# Sequence changes in a minibinder against bacterial 8-oxo-dGTP diphosphatase

The target is a bacterial 8-oxo-dGTP diphosphatase.

Target sequence: MNDLANTGKRLLLVAACALVDTDGRVLLAQRPEGKQFAGLWEFPGGKVEPGETPEQCIIRELHEEIGIETDIPCLAPLTFASHSYDDFHLLMPLFVCRRFRGIAQPREGQALKWVRPREMRDYPMPPADAPLIPFLIDLL

Starting binder sequence: GELEEMTVDEALEVIARHLARQLLASPDPNISATLVIYVPDDDDGDPDALRAVVFDLSRRGDRARVAFRRR

Predicted structure:
Amino acid sequence: MNDLANTGKRLLLVAACALVDTDGRVLLAQRPEGKQFAGLWEFPGGKVEPGETPEQCIIRELHEEIGIETDIPCLAPLTFASHSYDDFHLLMPLFVCRRFRGIAQPREGQALKWVRPREMRDYPMPPADAPLIPFLIDLL
Amino acid sequence: GELEEMTVDEALEVIARHLARQLLASPDPNISATLVIYVPDDDDGDPDALRAVVFDLSRRGDRARVAFRRR
Repeated sequence: MNDLANTGKRLLLVAACALVDTDGRVLLAQRPEGKQFAGLWEFPGGKVEPGETPEQCIIRELHEEIGIETDIPCLAPLTFASHSYDDFHLLMPLFVCRRFRGIAQPREGQALKWVRPREMRDYPMPPADAPLIPFLIDLL
Repeated sequence: GELEEMTVDEALEVIARHLARQLLASPDPNISATLVIYVPDDDDGDPDALRAVVFDLSRRGDRARVAFRRR
């Protein structure tokens, strides 16, 4: 009869990072075509892999996605998102990083934009990311 | 893929660690707080069912502890 084990939504852990430049602007990345939420703007990041901390994930993803280098002590925890989508539930720790090396370049077909915190609301964002904006406005 | 998914408890432990780091970054050296979020209920047959998770947050000076339980 029923196999009721694991009938709930799967849980997805994603780490995200708000890079802040010396002018106080935050980097947003637009999801490219062919991905879920294509066309929406988000904080850089990605799925936390097995055996990886969220900080290690951010180090890896910033390098892979935009060619940015930083160090774990430079990743300050700010908040986290918890949001139920149709097919999964997202948990997303958000870090702030003010110290990094390199110039952000779109290495995965995304558009990149440095945005003033108060202007982030003008960019369409996934439901999990948008509520994090007030925390960044309060910090910056 | 399925090989990349964490268990619910593993993900909650990651969030607890993140919260502990937030506590230590606060200018307030003494914090006691409770945080409740809702996550999918693996034991319910309804895929939209949610279950409360309660985080108990404590900071004293340089030490922070965050524990959680599912209700």

All structures and binding outcomes described here come from computation, not from measurement.

## 1. Met6 to Val and Ala25 to Leu

With Met6 changed to Val and Ala25 to Leu, predicted affinity rises above that of the starting design. Val6, in the binder's N-terminal loop, keeps methionine's contact with target Leu13. On the binder helix, Leu25 reaches target Pro77, where alanine has no steady partner, and binder His18 gains a hydrogen bond to the backbone of target Leu94. The added nonpolar contact may help, although the changes cannot be judged separately. This variant becomes the baseline.

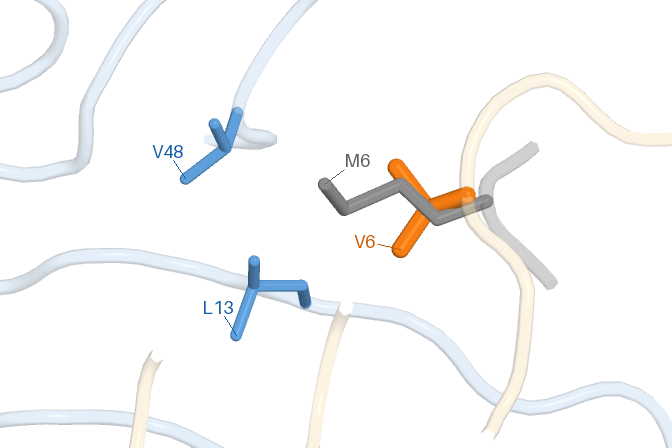
Met6 to Val beside target Leu13 and Val48, with the old side chain gray, the new one orange and target residues blue. In every panel, a dashed line is a polar contact in that particular model; the text counts only contacts that most of the models share.

## 2. Glu5 to Val and Leu50 to Ser

Set against the baseline, the variant with Glu5 to Val and Leu50 to Ser is predicted to bind more weakly. Loop residue Val5 rests against target Glu49 and Pro50, whereas glutamate only grazes Pro50. On the binder's second strand, Ser50 loses a marginal contact with target Ser84. These contacts hardly explain the decline; removing leucine may instead loosen the binder's own fold. Neither change is kept.

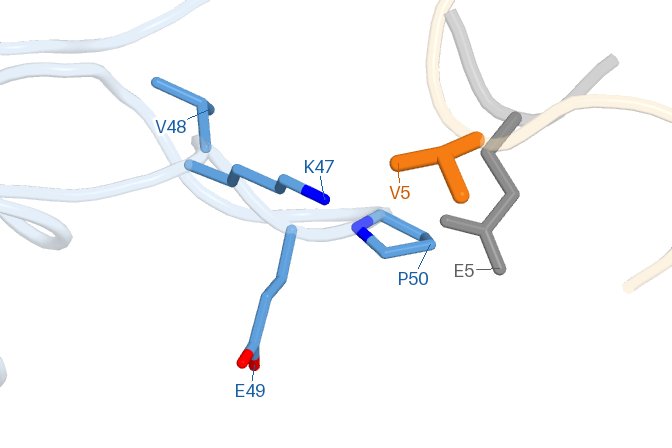
Glu5 to Val near target Lys47, Val48, Glu49 and Pro50.

## 3. Leu19 to Pro and Leu25 to Phe

The binder helix is changed by Leu19 to Pro and Leu25 to Phe. What follows is a large impairment of predicted binding. Pro19 gives up the contact with target Phe80, and Phe25 leaves target Pro77 and merely brushes Glu55, as the binder adopts a different pose. Proline lacks the amide hydrogen that helical bonding requires, so a distorted helix is a plausible cause, though the bulkier Phe25 may contribute. The baseline stands.

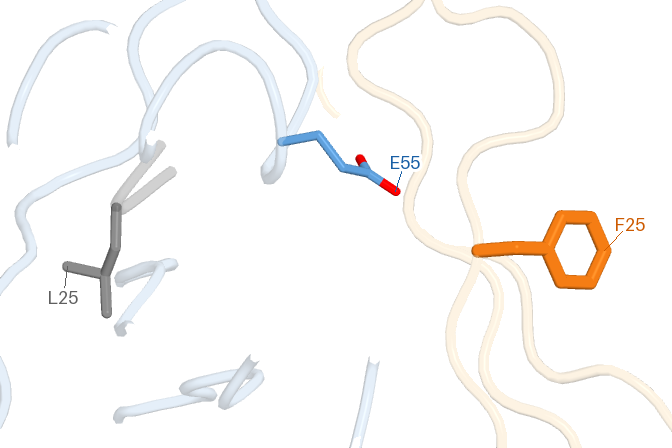
Leu25 to Phe near target Glu55, with the old binder laid onto the new pose.

## 4. Ile15 to Arg and Leu50 to Tyr

There is reason to expect that Ile15 to Arg with Leu50 to Tyr makes binding far weaker. In the baseline, helix residue Ile15 lies against target Phe80, Leu91 and Pro93, while binder Leu50 scarcely reaches target Ser84. The variant cannot be placed reliably on the target. Burying a charge in that hydrophobic patch is the likelier cause, and both changes are discarded.

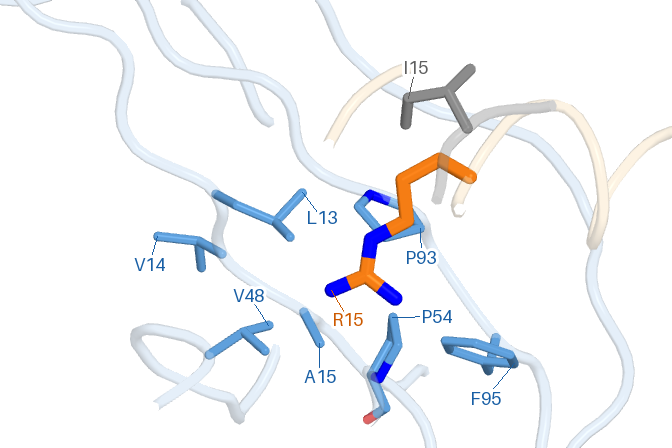
Ile15 to Arg near target Leu13, Pro54, Pro93 and Phe95, with the variant laid onto the earlier pose.

## 5. Glu4 to Gly and Glu5 to Phe

When Glu4 is changed to Gly and Glu5 to Phe, affinity is expected to increase. The two glutamates hardly engage the target, but Gly4 pairs its backbone with that of target Leu13, and Phe5 lies against target Arg10 and Leu12. Binder Val6 adds packing and a backbone hydrogen bond with target Leu11, and binder Glu2 forms a salt bridge to target Arg10.

Glycine's flexibility may let the loop settle along the target strand, outweighing the loss of binder Ile15's contacts with target Leu91 and Pro93. Both changes enter the baseline.

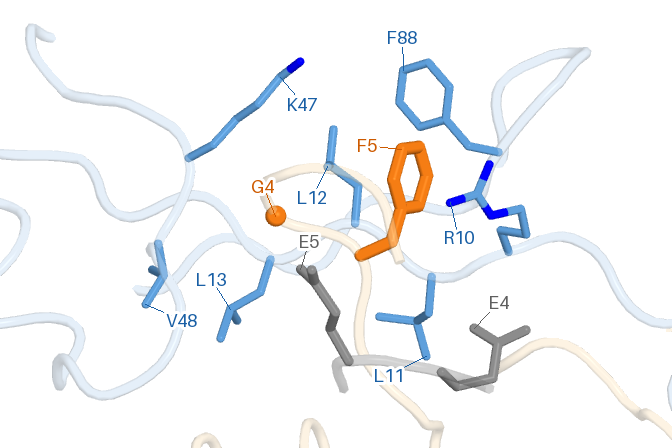
Glu4 to Gly and Glu5 to Phe near target Arg10 through Leu13 and Phe88, with the old binder laid onto the new pose.

## 6. Pro40 to Ile and Asp44 to Arg

Compared with the baseline, the variant carrying Pro40 to Ile and Asp44 to Arg has weaker computed binding. On the first strand, Ile40 retains proline's contacts with target Lys9, Leu11 and His89 and exchanges Gly8 for Arg10. Loop residue Arg44 loses a faint contact with target Thr7. Binder Val39 and Pro47 gain packing, but binder Asp42 lets go of target Asn6. Proline's rigidity may help position the following loop, although the charge reversal could also matter. Neither change is retained.

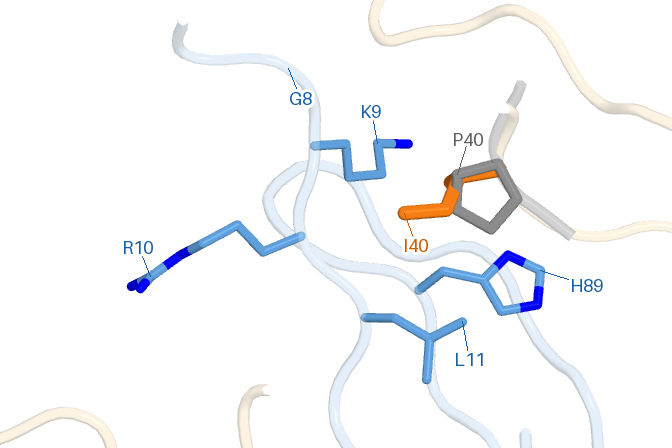
Pro40 to Ile beside target Gly8 through Leu11 and His89.

## 7. Phe5 to Glu and Tyr38 to Glu

The binder is altered by Phe5 to Glu and Tyr38 to Glu, with essentially no net effect on predicted binding. Glu5 still touches target Arg10 but no longer Leu12, and binder Glu2 loses its salt bridge. On the first strand, Glu38 preserves the hydrogen bonds to target Ser82 and His89, which use the binder's backbone. Since glutamate returns to position 5 without evident cost, Gly4 may account for more of the earlier gain, though it is never tested alone. The baseline is unchanged.

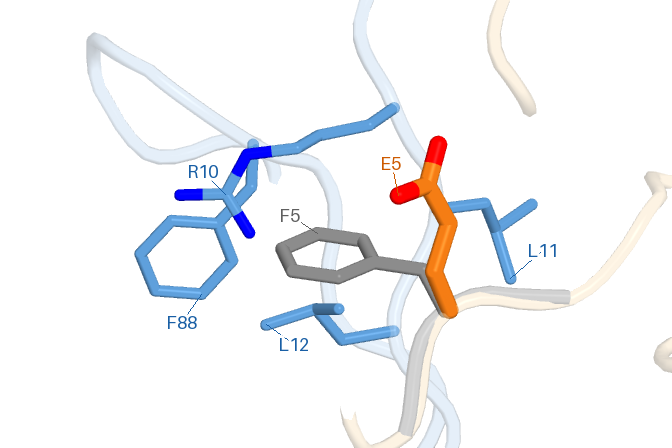
Phe5 to Glu near target Arg10, Leu11, Leu12 and Phe88.

## 8. Ile15 to Leu, Asp48 to Asn and Arg71 to Gln

Together, Ile15 to Leu, Asp48 to Asn and Arg71 to Gln are expected to make binding stronger. Leu15 keeps the contact with target Phe80 and recovers Leu91, suggesting that its branching fits this hydrophobic surface better. Loop residue Asn48 replaces a salt bridge to target Lys9 with a hydrogen bond, and position 71 has no steady target contact either way. Some packing is lost at target Leu11 and Pro77, so the contacts explain the gain only partly. All three changes are carried forward.

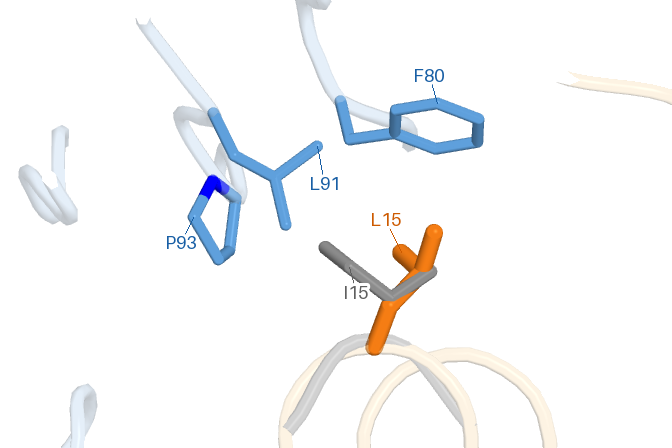
Ile15 to Leu beside target Phe80, Leu91 and Pro93.

## 9. Leu15 to His and His18 to Arg

With Leu15 changed to His and His18 to Arg, predicted affinity falls sharply. In the baseline helix, Leu15 covers target Phe80 and Leu91, while His18 sits among target Pro77, Pro93 and Phe95 and hydrogen-bonds to the backbone of Thr79. No dependable arrangement emerges for the variant. Added polarity and charge probably suit this nonpolar surface poorly, and both changes are dropped.

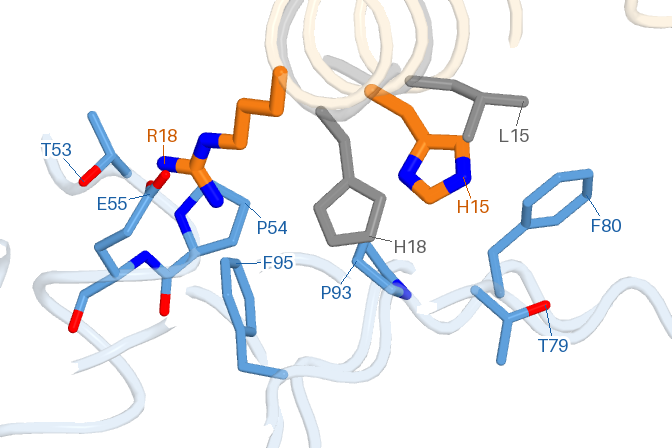
Leu15 to His and His18 to Arg near target Thr79, Phe80, Pro93 and Phe95, with the variant laid onto the earlier pose.

## 10. Gly4 to Asn and Arg21 to Met

Relative to the baseline, the variant with Gly4 to Asn and Arg21 to Met is modelled as binding far more weakly. Asn4 hydrogen-bonds to target Glu49 but forfeits the backbone pairing with target Leu13. On the helix, Met21 can reproduce neither arginine's salt bridge to target Glu55 nor its hydrogen bond to the backbone of target Leu75, and it only skims Pro77. Either change could be responsible, and extra nonpolar contact elsewhere apparently does not compensate. The baseline remains.

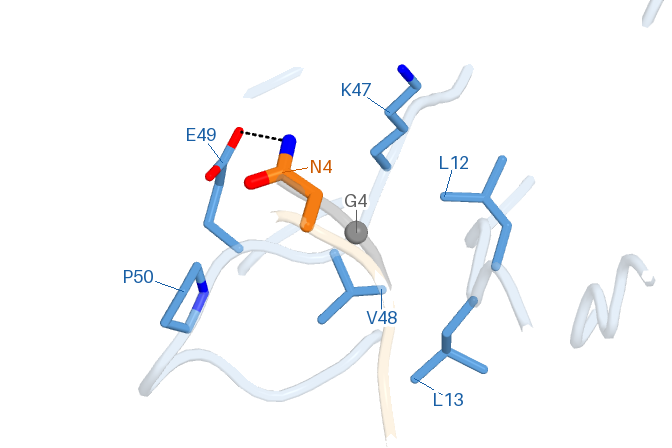
Gly4 to Asn near target Leu12, Leu13 and Glu49.

## 11. Ser32 to Arg and Asp42 to Glu

The binder is changed by Ser32 to Arg and Asp42 to Glu, and predicted binding stays about the same. Strand position 32 has no stable target partner before or after. Loop residue Asp42 touches target Asn6 and hydrogen-bonds with Thr7 and Gly8, whereas the longer Glu42 only brushes Thr7. These peripheral contacts therefore seem to contribute little. The changes are not adopted.

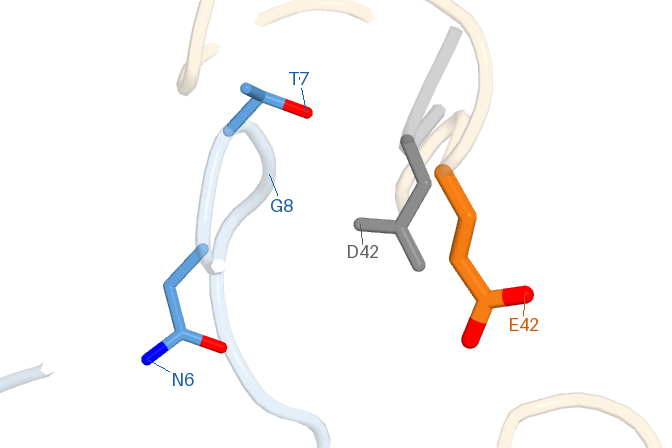
Asp42 to Glu beside target Asn6, Thr7 and Gly8.

## 12. Val6 to Thr and Pro47 to Val

There is reason to expect that Val6 to Thr with Pro47 to Val weakens binding greatly. Both loop positions keep their backbone hydrogen bonds, to target Leu11 and Lys9 respectively, but Thr6 no longer lies against target Leu13. A hydroxyl in place of a methyl group may be unwelcome beside that leucine, and removing proline may slacken its loop. The modest contact differences do not fully explain so large a decline. Neither change is kept.

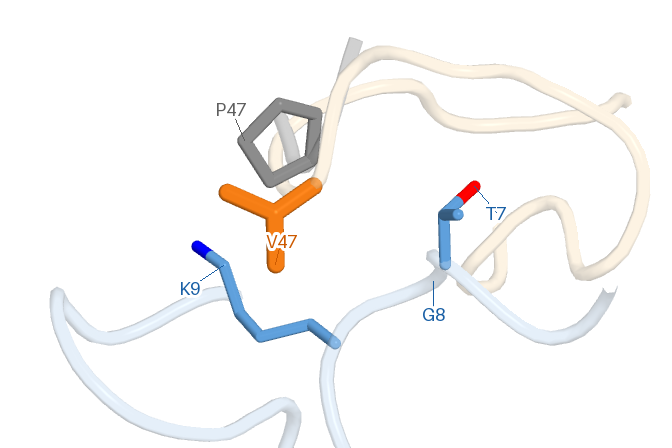
Pro47 to Val near target Thr7, Gly8 and Lys9.

## 13. Pro40 to Ala and Leu50 to Asn

When Pro40 is changed to Ala and Leu50 to Asn, affinity is expected to decrease steeply. The smaller Ala40 retains target Lys9 but loses Gly8 and His89, and Asn50 gives up light contacts with target Ser84 and His89. The backbone of binder Tyr38 also loses its hydrogen bonds to target Ser82 and His89. This suggests that proline, leucine or both help seat the binder's strands against the target. The baseline holds.

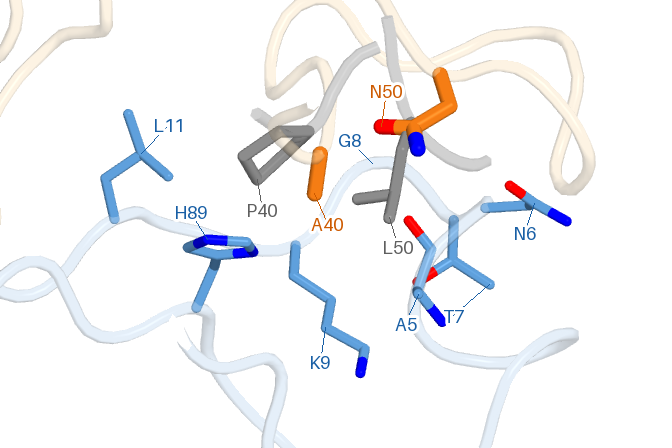
Pro40 to Ala and Leu50 to Asn with target Gly8, Lys9, Leu11 and His89.

## 14. Phe5 to Glu, His18 to Asp and Pro47 to Gly

Against the baseline, the variant combining Phe5 to Glu, His18 to Asp and Pro47 to Gly is predicted to bind far more weakly. Its position on the target is uncertain, so new contacts cannot be assigned. Glu5 is tolerated in variant 7, which directs suspicion to the other changes. Asp18 would bring a charge against target Pro77, Pro93 and Phe95, while Gly47 could loosen the loop that pairs with target Lys9. All three are discarded.

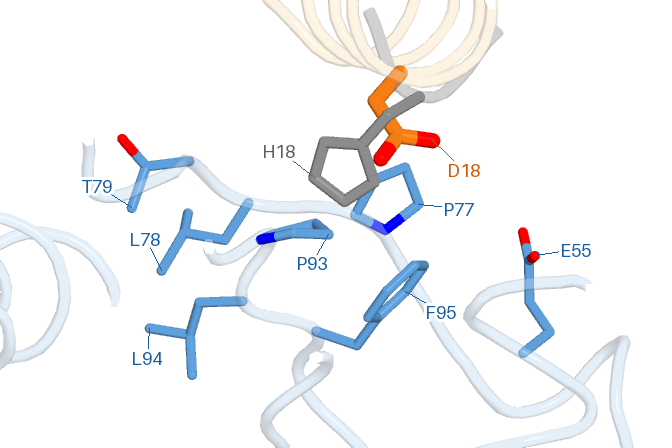
His18 to Asp among target Pro77, Thr79, Pro93 and Phe95.

## 15. Val6 to Thr, Ala11 to Pro and Leu19 to Asn

The binder is altered by Val6 to Thr, Ala11 to Pro and Leu19 to Asn. A severe impairment of computed binding follows, with no trustworthy pose. In the baseline, these positions touch target Leu13, Leu11 and, lightly, Phe80, respectively. Thr6 and Asn19 would present polar groups to nonpolar partners, and Pro11 may disturb the helix. Their separate effects are unresolved, and none is carried forward.

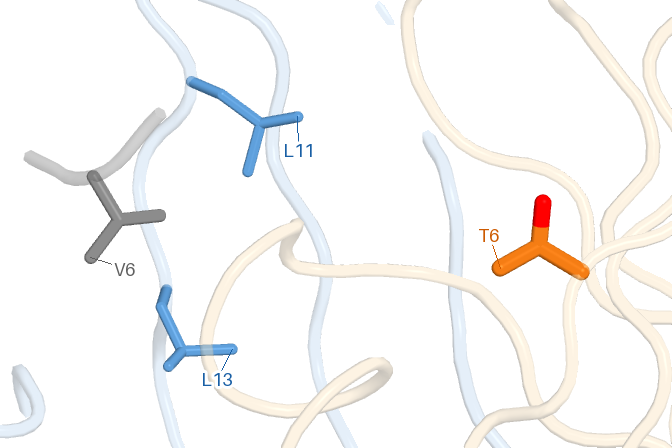
Val6 to Thr beside target Leu11 and Leu13, with the variant laid onto the earlier pose.

## 16. His18 to Arg and Asp42 to Asn

His18 to Arg with Asp42 to Asn is expected to make binding much weaker. Arg18 keeps target Pro77, Thr79 and Pro93 as partners and adds a hydrogen bond to the backbone of Leu94, but loses Phe95. Nearby, binder Leu15 leaves target Phe80, and binder Arg17 loses its salt bridge to target Glu55.

Asn42 merely touches target Gly8, but similar losses cost little in variant 11. Arginine is thus the likelier cause, perhaps because its length and charge disturb the seating of the helix. The baseline is retained.

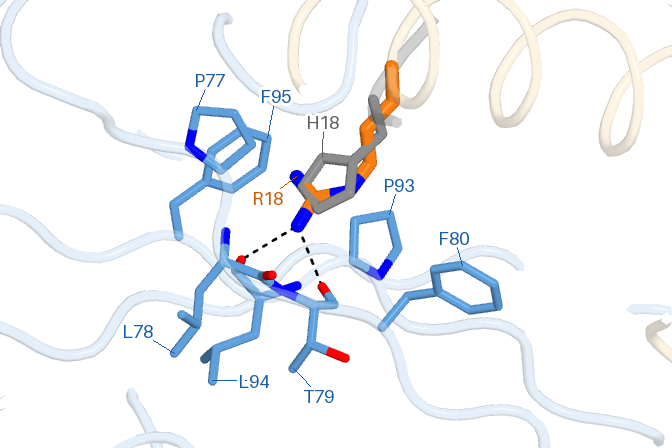
His18 to Arg among target Pro77, Thr79, Phe80, Pro93, Leu94 and Phe95.

## The resulting design

The best design is variant 8, whose predicted binding is far stronger than that of the starting sequence. It carries Glu4 to Gly, Glu5 to Phe, Met6 to Val, Ile15 to Leu, Ala25 to Leu, Asp48 to Asn and Arg71 to Gln.

Final binder sequence: GELGFVTVDEALEVLARHLARQLLLSPDPNISATLVIYVPDDDDGDPNALRAVVFDLSRRGDRARVAFRRQ

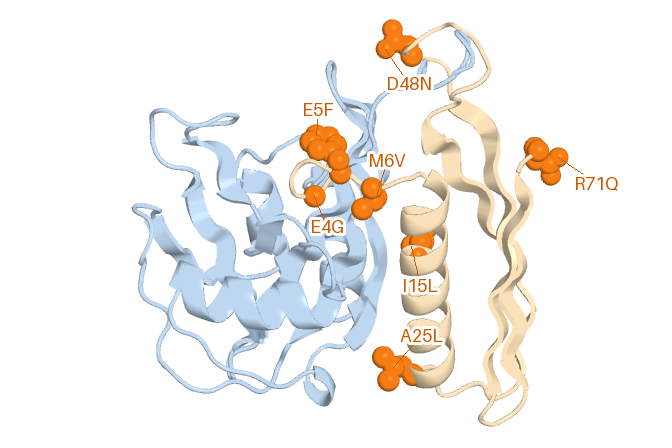
The final complex, with the target pale blue, the binder pale orange and side chains that differ from the start as orange spheres.

## What the target wants from a binder

Because every variant combines changes, preferences at single positions are inferences. The predictions favor a helix fitted to the nonpolar surface around target Pro77, Phe80, Leu91, Pro93 and Phe95. On the binder, this means an aliphatic residue at 15, preferably leucine, histidine at 18, and leucines at 19 and 25. Binder Arg17 and Arg21 complement target Glu55, while strand residues Leu35 and Ile37 also cover target Phe80.

Outside the helix, the predictions favor glycine at binder position 4 and valine at 6, pairing with the backbone of target Leu13 and Leu11, together with prolines at binder positions 40 and 47 and leucine at 50. Binder positions 5, 32, 38 and 42 appear more tolerant. The changes to avoid are charged or more polar side chains at 15 and 18, polar ones at 6 and 19, loss of the arginine at 21, and proline within the helix.